Fitting a nanobody to a plant HSF-type DNA-binding domain

The surface this nanobody covered was a patchwork of short helices and the loops between them, together with the start of the target's chain. It mixed greasy and aromatic side chains with charged ones and stretches of accessible backbone. The target was an HSF-type DNA-binding domain-containing protein from the Brassicaceae, and the sequence may represent just one domain of it.

Target sequence: MLQFNSDLYGVLEDPSLESIISWSKSNKSFVIWDPKELIDRGILAQYCYQDLPMLFRFLRLHGFTKVKGSRHLEFGHKKYFARGHPELMEKLQLEVAEKIKKKA

Starting nanobody (VHH): QVQLVESGGGLVQAGDSLRLSCAASGLLSSFNSLGWFRQAPGREREFVASINVSGGKTYGTDSVKGRFAISRDNAKNTMYLQMNSLKPEDTAVYYCAAMRLDDLGNTTPYWGQGTQVTVSS

Predicted structure:
Amino acid sequence: MLQFNSDLYGVLEDPSLESIISWSKSNKSFVIWDPKELIDRGILAQYCYQDLPMLFRFLRLHGFTKVKGSRHLEFGHKKYFARGHPELMEKLQLEVAEKIKKKA
Amino acid sequence: QVQLVESGGGLVQAGDSLRLSCAASGLLSSFNSLGWFRQAPGREREFVASINVSGGKTYGTDSVKGRFAISRDNAKNTMYLQMNSLKPEDTAVYYCAAMRLDDLGNTTPYWGQGTQVTVSS
């Protein structure tokens, strides 16, 4: 099983993709520099995130929000997202799974 | 459930072409995409190419772009990987997969048994 949060983290750690998607300077958010290229190159195809609306829907589901005041397409997470802290993705998954369980 | 059977693997020389087939038994409409992955000895399984079930858009990893082409024949419920200009580094077991995306954004691949491709120098 390929998990959304771990897949996102892994994409951000790939230096060959920095011109398309990368960590922000704060290390607590990420920026999509080239949304069209992100999709068209199939960077996310192995994860089935095949268009931007789908990607944005899962970002929102996982608690990511656009960074207010940013001039860029930039997303952060209130609690469980920071460069150098991949262990936070497990906590994020637990929170999302619990949220879905409560709404079932 | 879906069953996937790969065929068309073999031993070829560098520069040769090979066409892999993946015959599906079962309904593919519940999956988001179909794909090919490969695994060389001592390495992790890696993505090669995929095709969307809806719309048929295709994708391929950078190392195979321009050389490999994925396609699908809906009437035969079969997916293909055309591999041209093969290199020794393409040597691997090739797996077809049907991939389903869940409500959390997690991807579950359903694998075939694999077919060996060996490219000699």

Every structure and every change in binding described here was computed, and none was measured. Residues are numbered sequentially along each chain, with no antibody numbering scheme. Each trial made one or more swaps in the current lead, the best nanobody up to that point.

Trial 1. Three swaps came together: asparagine 52 to histidine and lysine 57 to valine in CDR2, and glycine 105 to isoleucine in CDR3. Asn52 had hydrogen-bonded to target Gln50, Lys57 had brushed target Asp40, and the backbone of Gly105 had bonded to target Tyr49. Compared with the current lead, the variant showed a large loss of predicted affinity. It had no reliable docked position. Isoleucine may have been too bulky for a glycine site, but no swap could be blamed individually.

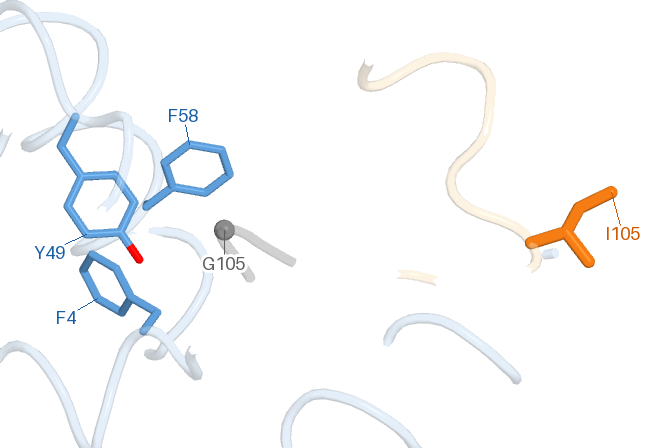
Glycine 105 to isoleucine, laid onto the earlier pose, with the old side chain in gray, the new one in orange and target Phe4, Tyr49 and Phe58 in blue. Each close-up shows one of several predicted models, with close polar atoms joined by dashes; only those that persist from model to model count as bonds in the text.

Trial 2. The swap was threonine 107 to glutamate in CDR3. Thr107 had rested on target Leu2 and hydrogen-bonded to the backbones of target Leu2 and Tyr47. The variant's modelled binding fell far short of the current lead's. No convincing complex emerged. A short hydroxyl side chain can donate a hydrogen bond to a backbone carbonyl, which the longer, negatively charged glutamate probably could not do.

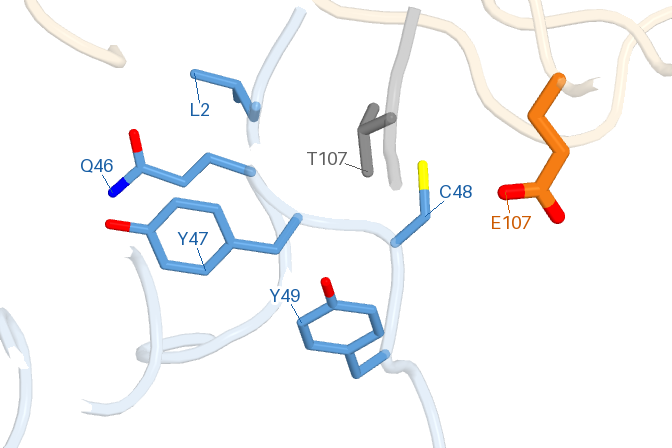
Threonine 107 to glutamate, overlaid on the earlier pose near target Leu2, Gln46 and Tyr47.

Trial 3. In CDR1, serine 33 was changed to lysine. The serine had only grazed target Ala45, Cys48 and Gln50. With lysine in place, binding was predicted to be greatly reduced. The nanobody's placement became uncertain. A residue that makes little contact can still matter by being small, and there may have been no room for a long, charged chain.

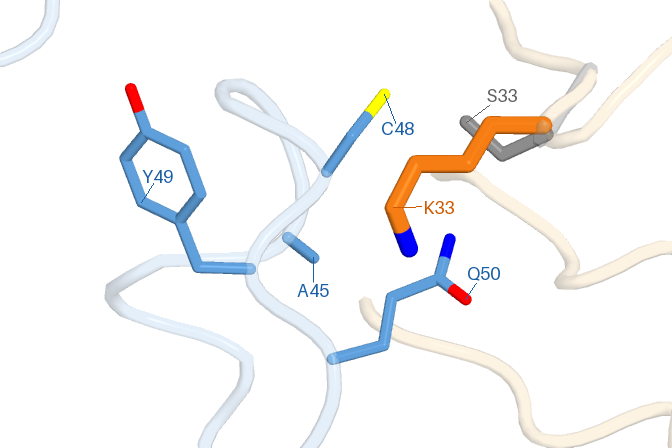
Serine 33 to lysine, overlaid on the earlier pose beside target Ala45, Cys48 and Gln50.

Trial 4. This trial changed asparagine 106 to leucine in CDR3. Asn106 had lain against target Met1 and Gln3 and hydrogen-bonded to the backbone of target Phe4. The predicted grip tightened greatly, and the variant became the current lead. Leu106 gave up that bond and nestled against target Gln3, Phe58 and His62, taking over the Phe58 contact from the binder's Leu101. Elsewhere, binder Phe37 and Pro109 reached target Leu2, and the backbone of binder Asn32 bonded to target Gln50. Covering aromatic rings with a greasy side chain was probably worth more than the lost polar contact.

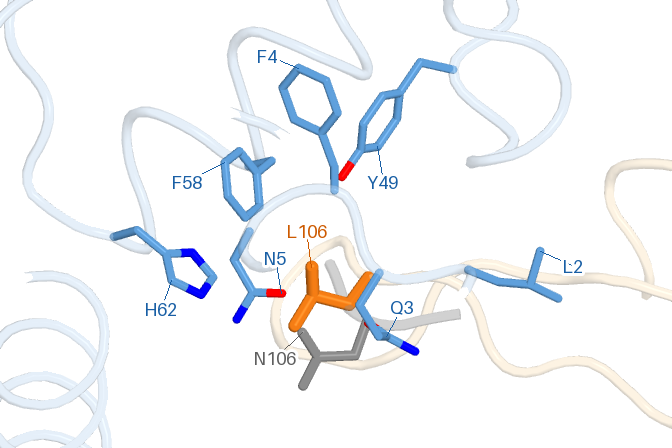
Asparagine 106 to leucine among target Gln3, Phe4, Phe58 and His62.

Trial 5. CDR3 received leucine 101 to aspartate, aspartate 103 to threonine and leucine 104 to isoleucine. Leu101 had sat on target Cys48, Tyr49 and Met54, Asp103 had skimmed target Arg57 and Leu61, and Leu104 had leaned on target Ile100. The computed outlook for binding was strongly negative. No dependable pose was found. A charge on the greasy patch under position 101 was a plausible cause, though not an isolated one.

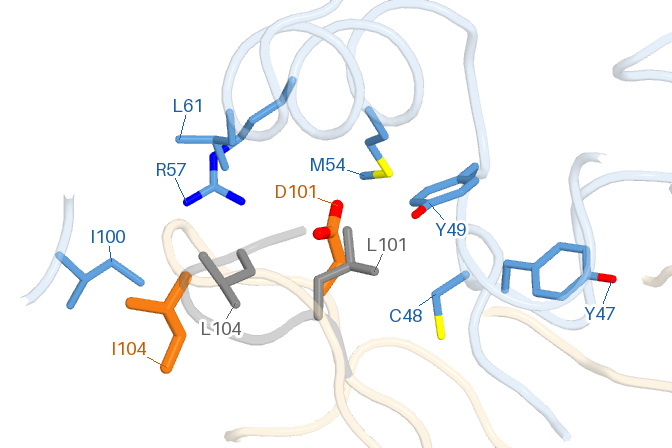
Leucine 101 to aspartate and leucine 104 to isoleucine, overlaid on the earlier pose near target Cys48, Tyr49, Met54 and Ile100.

Trial 6. The swaps were asparagine 32 to valine in CDR1, asparagine 52 to serine in CDR2 and arginine 100 to lysine in CDR3. Asn32 had touched target Cys48 and bonded through its backbone to target Gln50. Asn52 had also bonded to Gln50, while Arg100 had hardly reached Cys48. Together they helped predicted binding, and all three were carried forward. Val32 lay against target Cys48, Gln50 and Met54, while Ser52 and Lys100 made only glancing contact. Extra nonpolar packing may have outweighed the lost bonds to Gln50, but the credit belonged to the set.

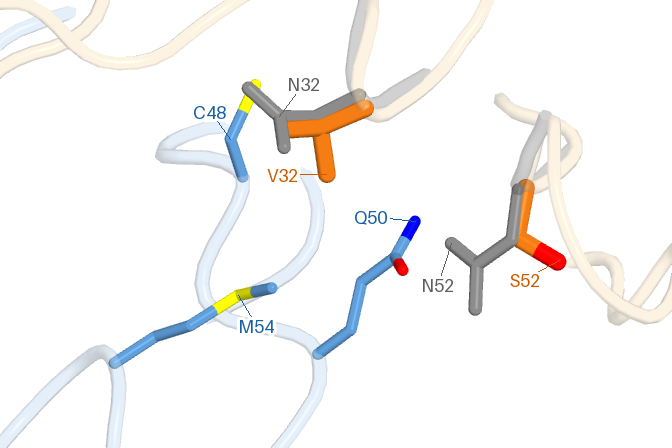
Asparagine 32 to valine and asparagine 52 to serine beside target Cys48, Gln50 and Met54.

Trial 7. Serine 33 to arginine was combined with glycine 105 to aspartate and threonine 107 to leucine. Ser33 had brushed target Cys48 and Gln50, Gly105 had bonded to target Tyr49, and Thr107 to the backbones of target Leu2 and Tyr47. Against the current lead, expected affinity dropped steeply. The complex could not be modelled with confidence. Each swap enlarged a small residue, so any of them might have crowded the interface.

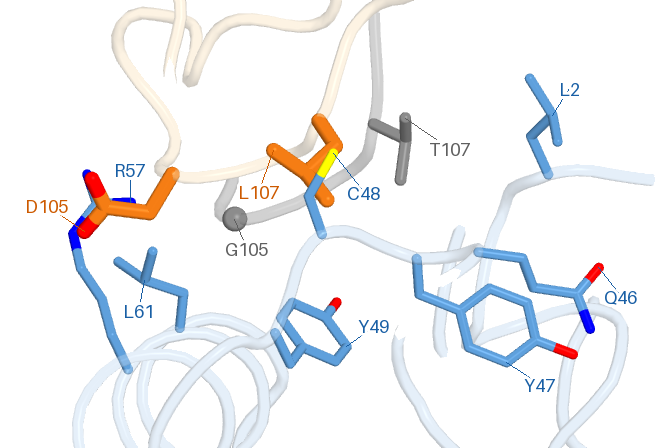
Threonine 107 to leucine and glycine 105 to aspartate, overlaid on the earlier pose near target Leu2, Tyr47 and Tyr49.

Trial 8. In CDR2, tyrosine 59 was changed to leucine. The ring had stretched across target Asp40, Arg41, Gly42 and Ala45. In the prediction, the variant badly underperformed the current lead. It settled into no clear pose. Leucine's particular shape may have fitted this spot poorly, though the contacts did not show why.

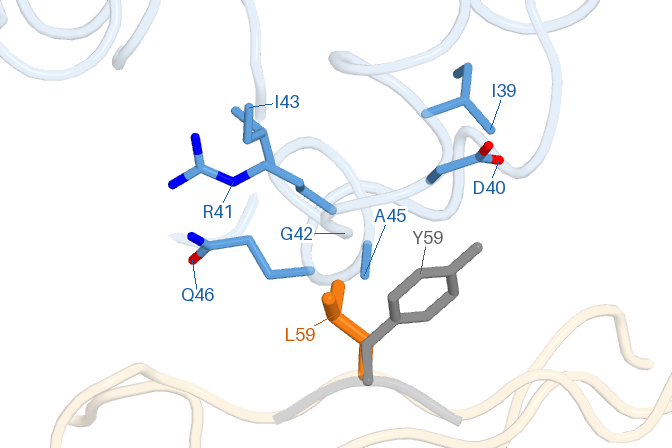
Tyrosine 59 to leucine, overlaid on the earlier pose by target Asp40, Arg41, Gly42 and Ala45.

Trial 9. The swap was proline 109 to tyrosine in CDR3, where the proline had rested on target Leu2. Modelled binding was enhanced, and this became the current lead. Tyr109 kept that packing and added hydrogen bonds to the backbones of target Leu2 and Gln46, while binder Thr107 let go of Leu2. Tyrosine probably suited the site because it offered both a ring for the leucine and a hydroxyl for nearby backbone.

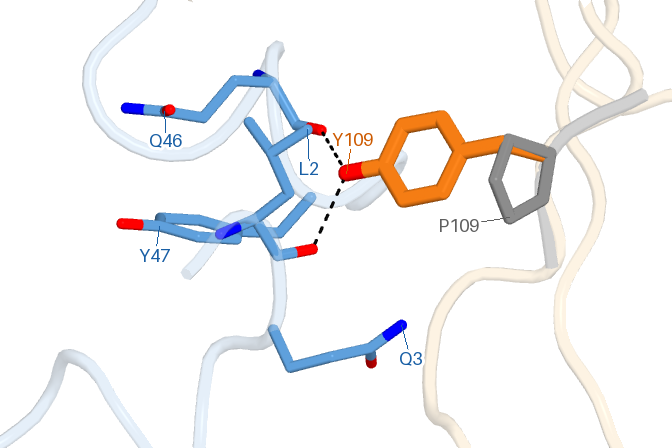
Proline 109 to tyrosine next to target Leu2, Gln3, Gln46 and Tyr47.

Trial 10. Leucine 101 was changed to threonine on its own. The leucine had covered target Cys48, Tyr49 and Met54. The computed grip loosened sharply. No trustworthy pose remained. Threonine is shorter and more polar, and like the aspartate tried earlier, it was probably a poor cover for these aromatic and sulfur-containing side chains.

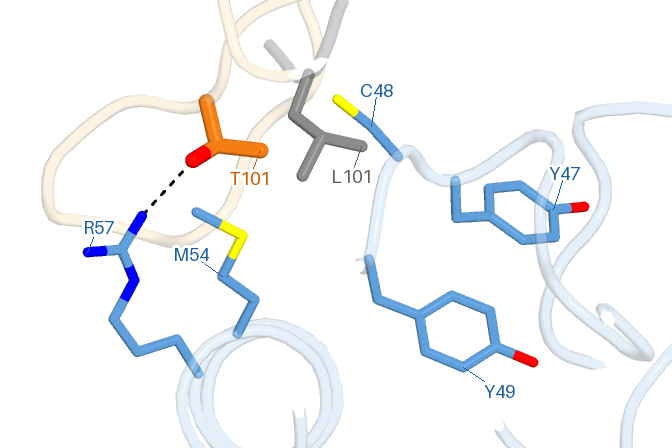
Leucine 101 to threonine beside target Cys48, Tyr49 and Met54.

Trial 11. This trial changed leucine 104 to tyrosine. Leu104 had pressed against target Val96 and Ile100. The predicted effect on binding was roughly neutral, so the current lead stayed. Tyr104 kept the Ile100 contact, lost Val96 and made a backbone hydrogen bond to target His62. The site seemed to have room for a ring, with gains and losses about even.

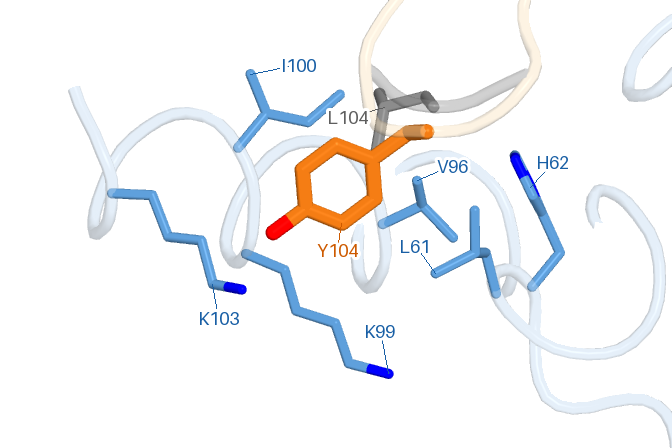
Leucine 104 to tyrosine near target His62, Val96 and Ile100.

Trial 12. Serine 50 to aspartate in CDR2 came with leucine 101 to tyrosine and leucine 104 to serine. Ser50 had just reached target Ala45, Leu101 had covered target Cys48, Tyr49 and Met54, and Leu104 had met target Val96 and Ile100. The combination severely hurt modelled binding. Its pose was unresolved. Disturbing both greasy contacts was a likely cause, but the added charge could also have contributed.

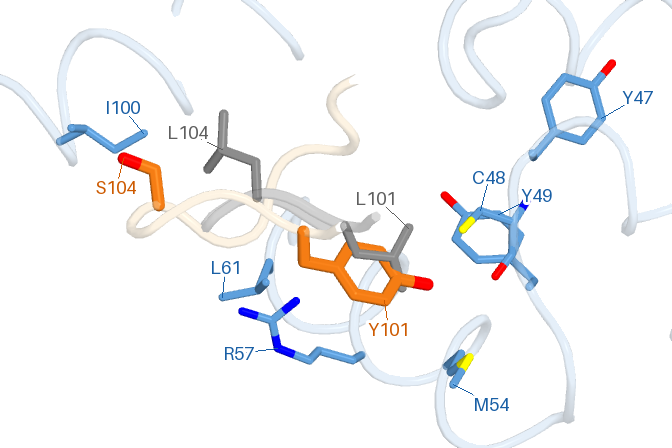
Leucine 101 to tyrosine and leucine 104 to serine, overlaid on the earlier pose near target Tyr49, Met54 and Ile100.

Trial 13. The swap was threonine 107 to tryptophan. By now Thr107 lay against target Tyr47, bonding to that residue's backbone and, through its own backbone, to target Gln3. Relative to the current lead, the variant lost much of its predicted affinity. It could not be placed reliably. The large indole probably could not fit where a small hydroxyl side chain had tucked in.

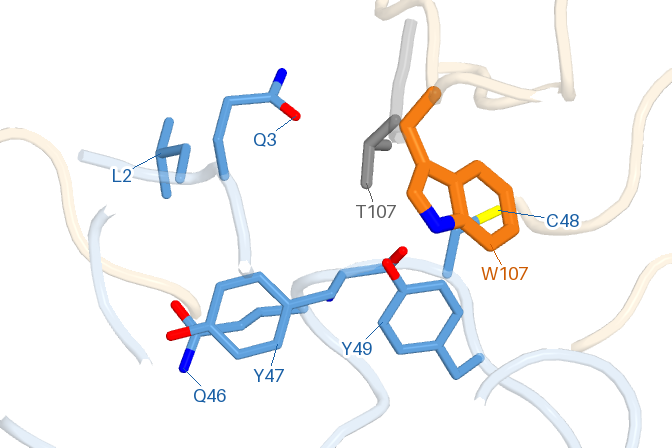
Threonine 107 to tryptophan, overlaid on the earlier pose among target Leu2, Gln3 and Tyr47.

Trial 14. Tyrosine 59, then lying over target Asp40, Gly42 and Ala45, was changed to arginine. The variant's computed binding trailed the current lead's by a wide margin. No credible complex formed in the model. The nearby target Asp40 might have offered a salt bridge, but target Arg41 was close too, and a long, charged chain may have suited the small Gly42 and Ala45 poorly.

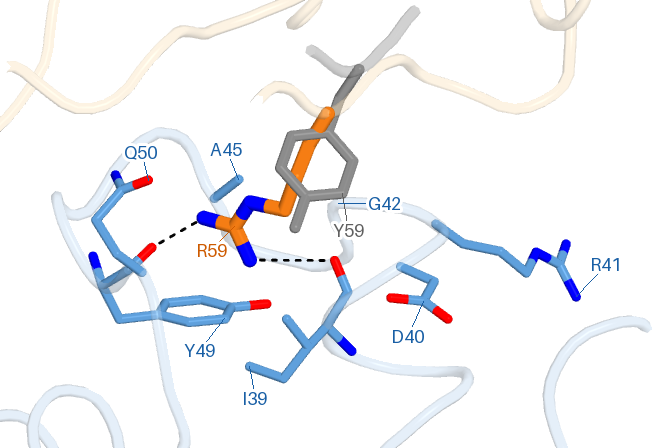
Tyrosine 59 to arginine near target Asp40, Arg41, Gly42 and Ala45.

Trial 15. The swaps were serine 33 to leucine, aspartate 103 to proline and leucine 104 to isoleucine. Ser33 had grazed target Cys48 and Gln50, the backbone of Asp103 had bonded to target Arg57, and Leu104 had touched target Val96 and Ile100. Binding was expected to be much weaker. The docking was again uncertain. Proline could have bent the loop, or leucine crowded position 33, but the effects could not be separated.

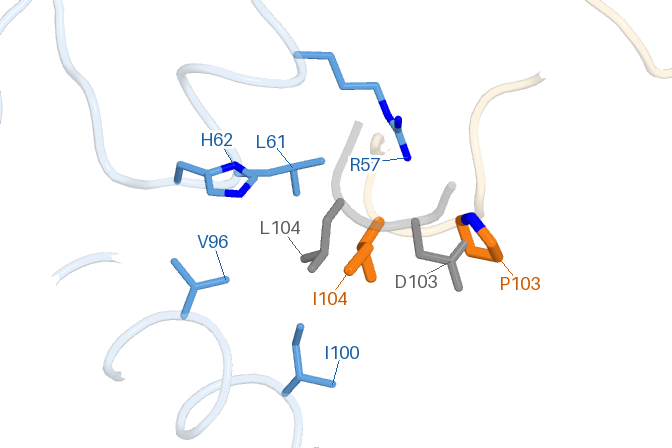
Leucine 104 to isoleucine and aspartate 103 to proline, overlaid on the earlier pose near target Arg57, Val96 and Ile100.

Trial 16. Threonine 107, with its hydrogen bonds to target Gln3 and Tyr47, was changed to phenylalanine. The modelled grip loosened drastically. There was no well-defined pose. Every replacement tried here was larger than threonine and lacked its hydroxyl, so size, hydrogen bonding or both probably mattered.

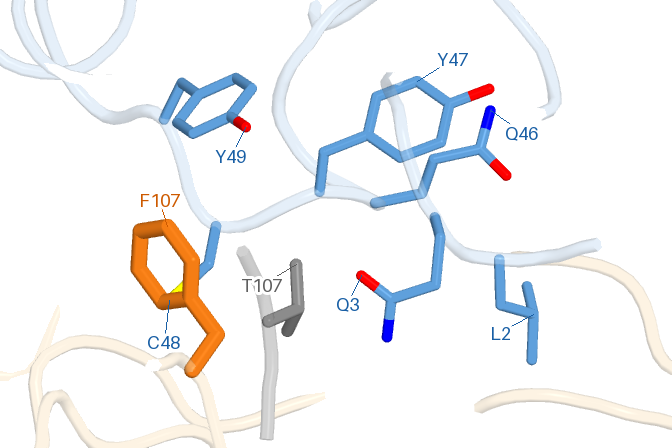
Threonine 107 to phenylalanine, overlaid on the earlier pose among target Leu2, Gln3 and Tyr47.

Trial 17. Tyrosine 59 was changed to valine, replacing the ring that had spanned target Asp40, Gly42 and Ala45. The predicted outlook for binding was about neutral, and the current lead was kept. Val59 touched only Ala45. Binder Phe47 picked up target Gly42, and binder Lys65 bonded to the backbone of target Asp40. The salt bridge from binder Lys57 to Asp40 disappeared, as did the backbone bonds from binder Asp102 and Asp103 to target Arg57. These changes may have balanced out, but the contacts did not explain why valine was tolerated when leucine was not.

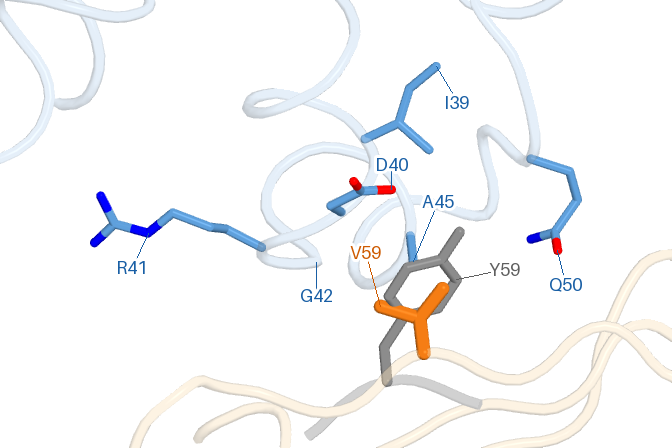
Tyrosine 59 to valine beside target Asp40, Gly42 and Ala45.

The best design overall came from trial 9. It carried Val32, Ser52, Lys100, Leu106 and Tyr109, had a confidently modelled interface, and was predicted to bind far better than the starting nanobody.

Final nanobody: QVQLVESGGGLVQAGDSLRLSCAASGLLSSFVSLGWFRQAPGREREFVASISVSGGKTYGTDSVKGRFAISRDNAKNTMYLQMNSLKPEDTAVYYCAAMKLDDLGLTTYYWGQGTQVTVSS

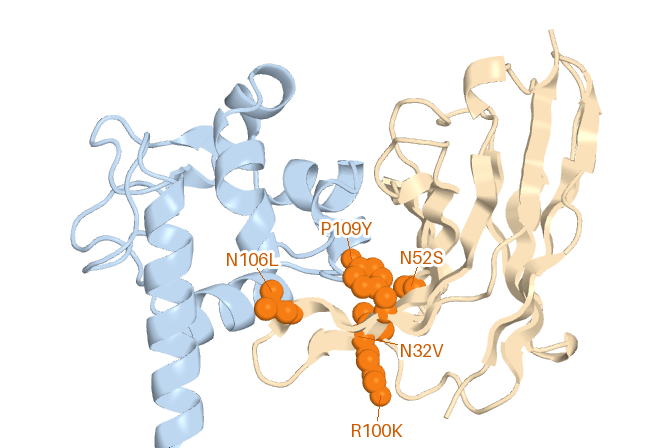
The whole final complex, with the target in pale blue, the binder in pale orange and the side chains that differ from the start as orange spheres.

For this target, the predictions favored a CDR3 that combined greasy side chains with hydrogen bonds to the backbone. They favored leucine at binder position 106 against target Phe58 and His62, and leucine at 101 over target Cys48, Tyr49 and Met54. Position 107 did best as a small threonine bonded to target Tyr47, and 109 as a tyrosine reaching target Leu2 and Gln46. Position 104 accepted leucine or tyrosine against target Ile100, and 59 accepted tyrosine or valine over target Ala45. Valine at 32 extended the nonpolar cover to target Met54, though it was tried only as part of a set. Binder Lys57 and Asp62 completed the modelled interface with salt bridges to target Asp40 and Arg41.

The predictions argued against bulk or charge at 107, a shorter polar residue at 101, lysine at 33, and leucine or arginine at 59. More tentatively, they favored keeping Ser33 and Gly105 small, since every variant that enlarged either fared poorly, mostly alongside other swaps.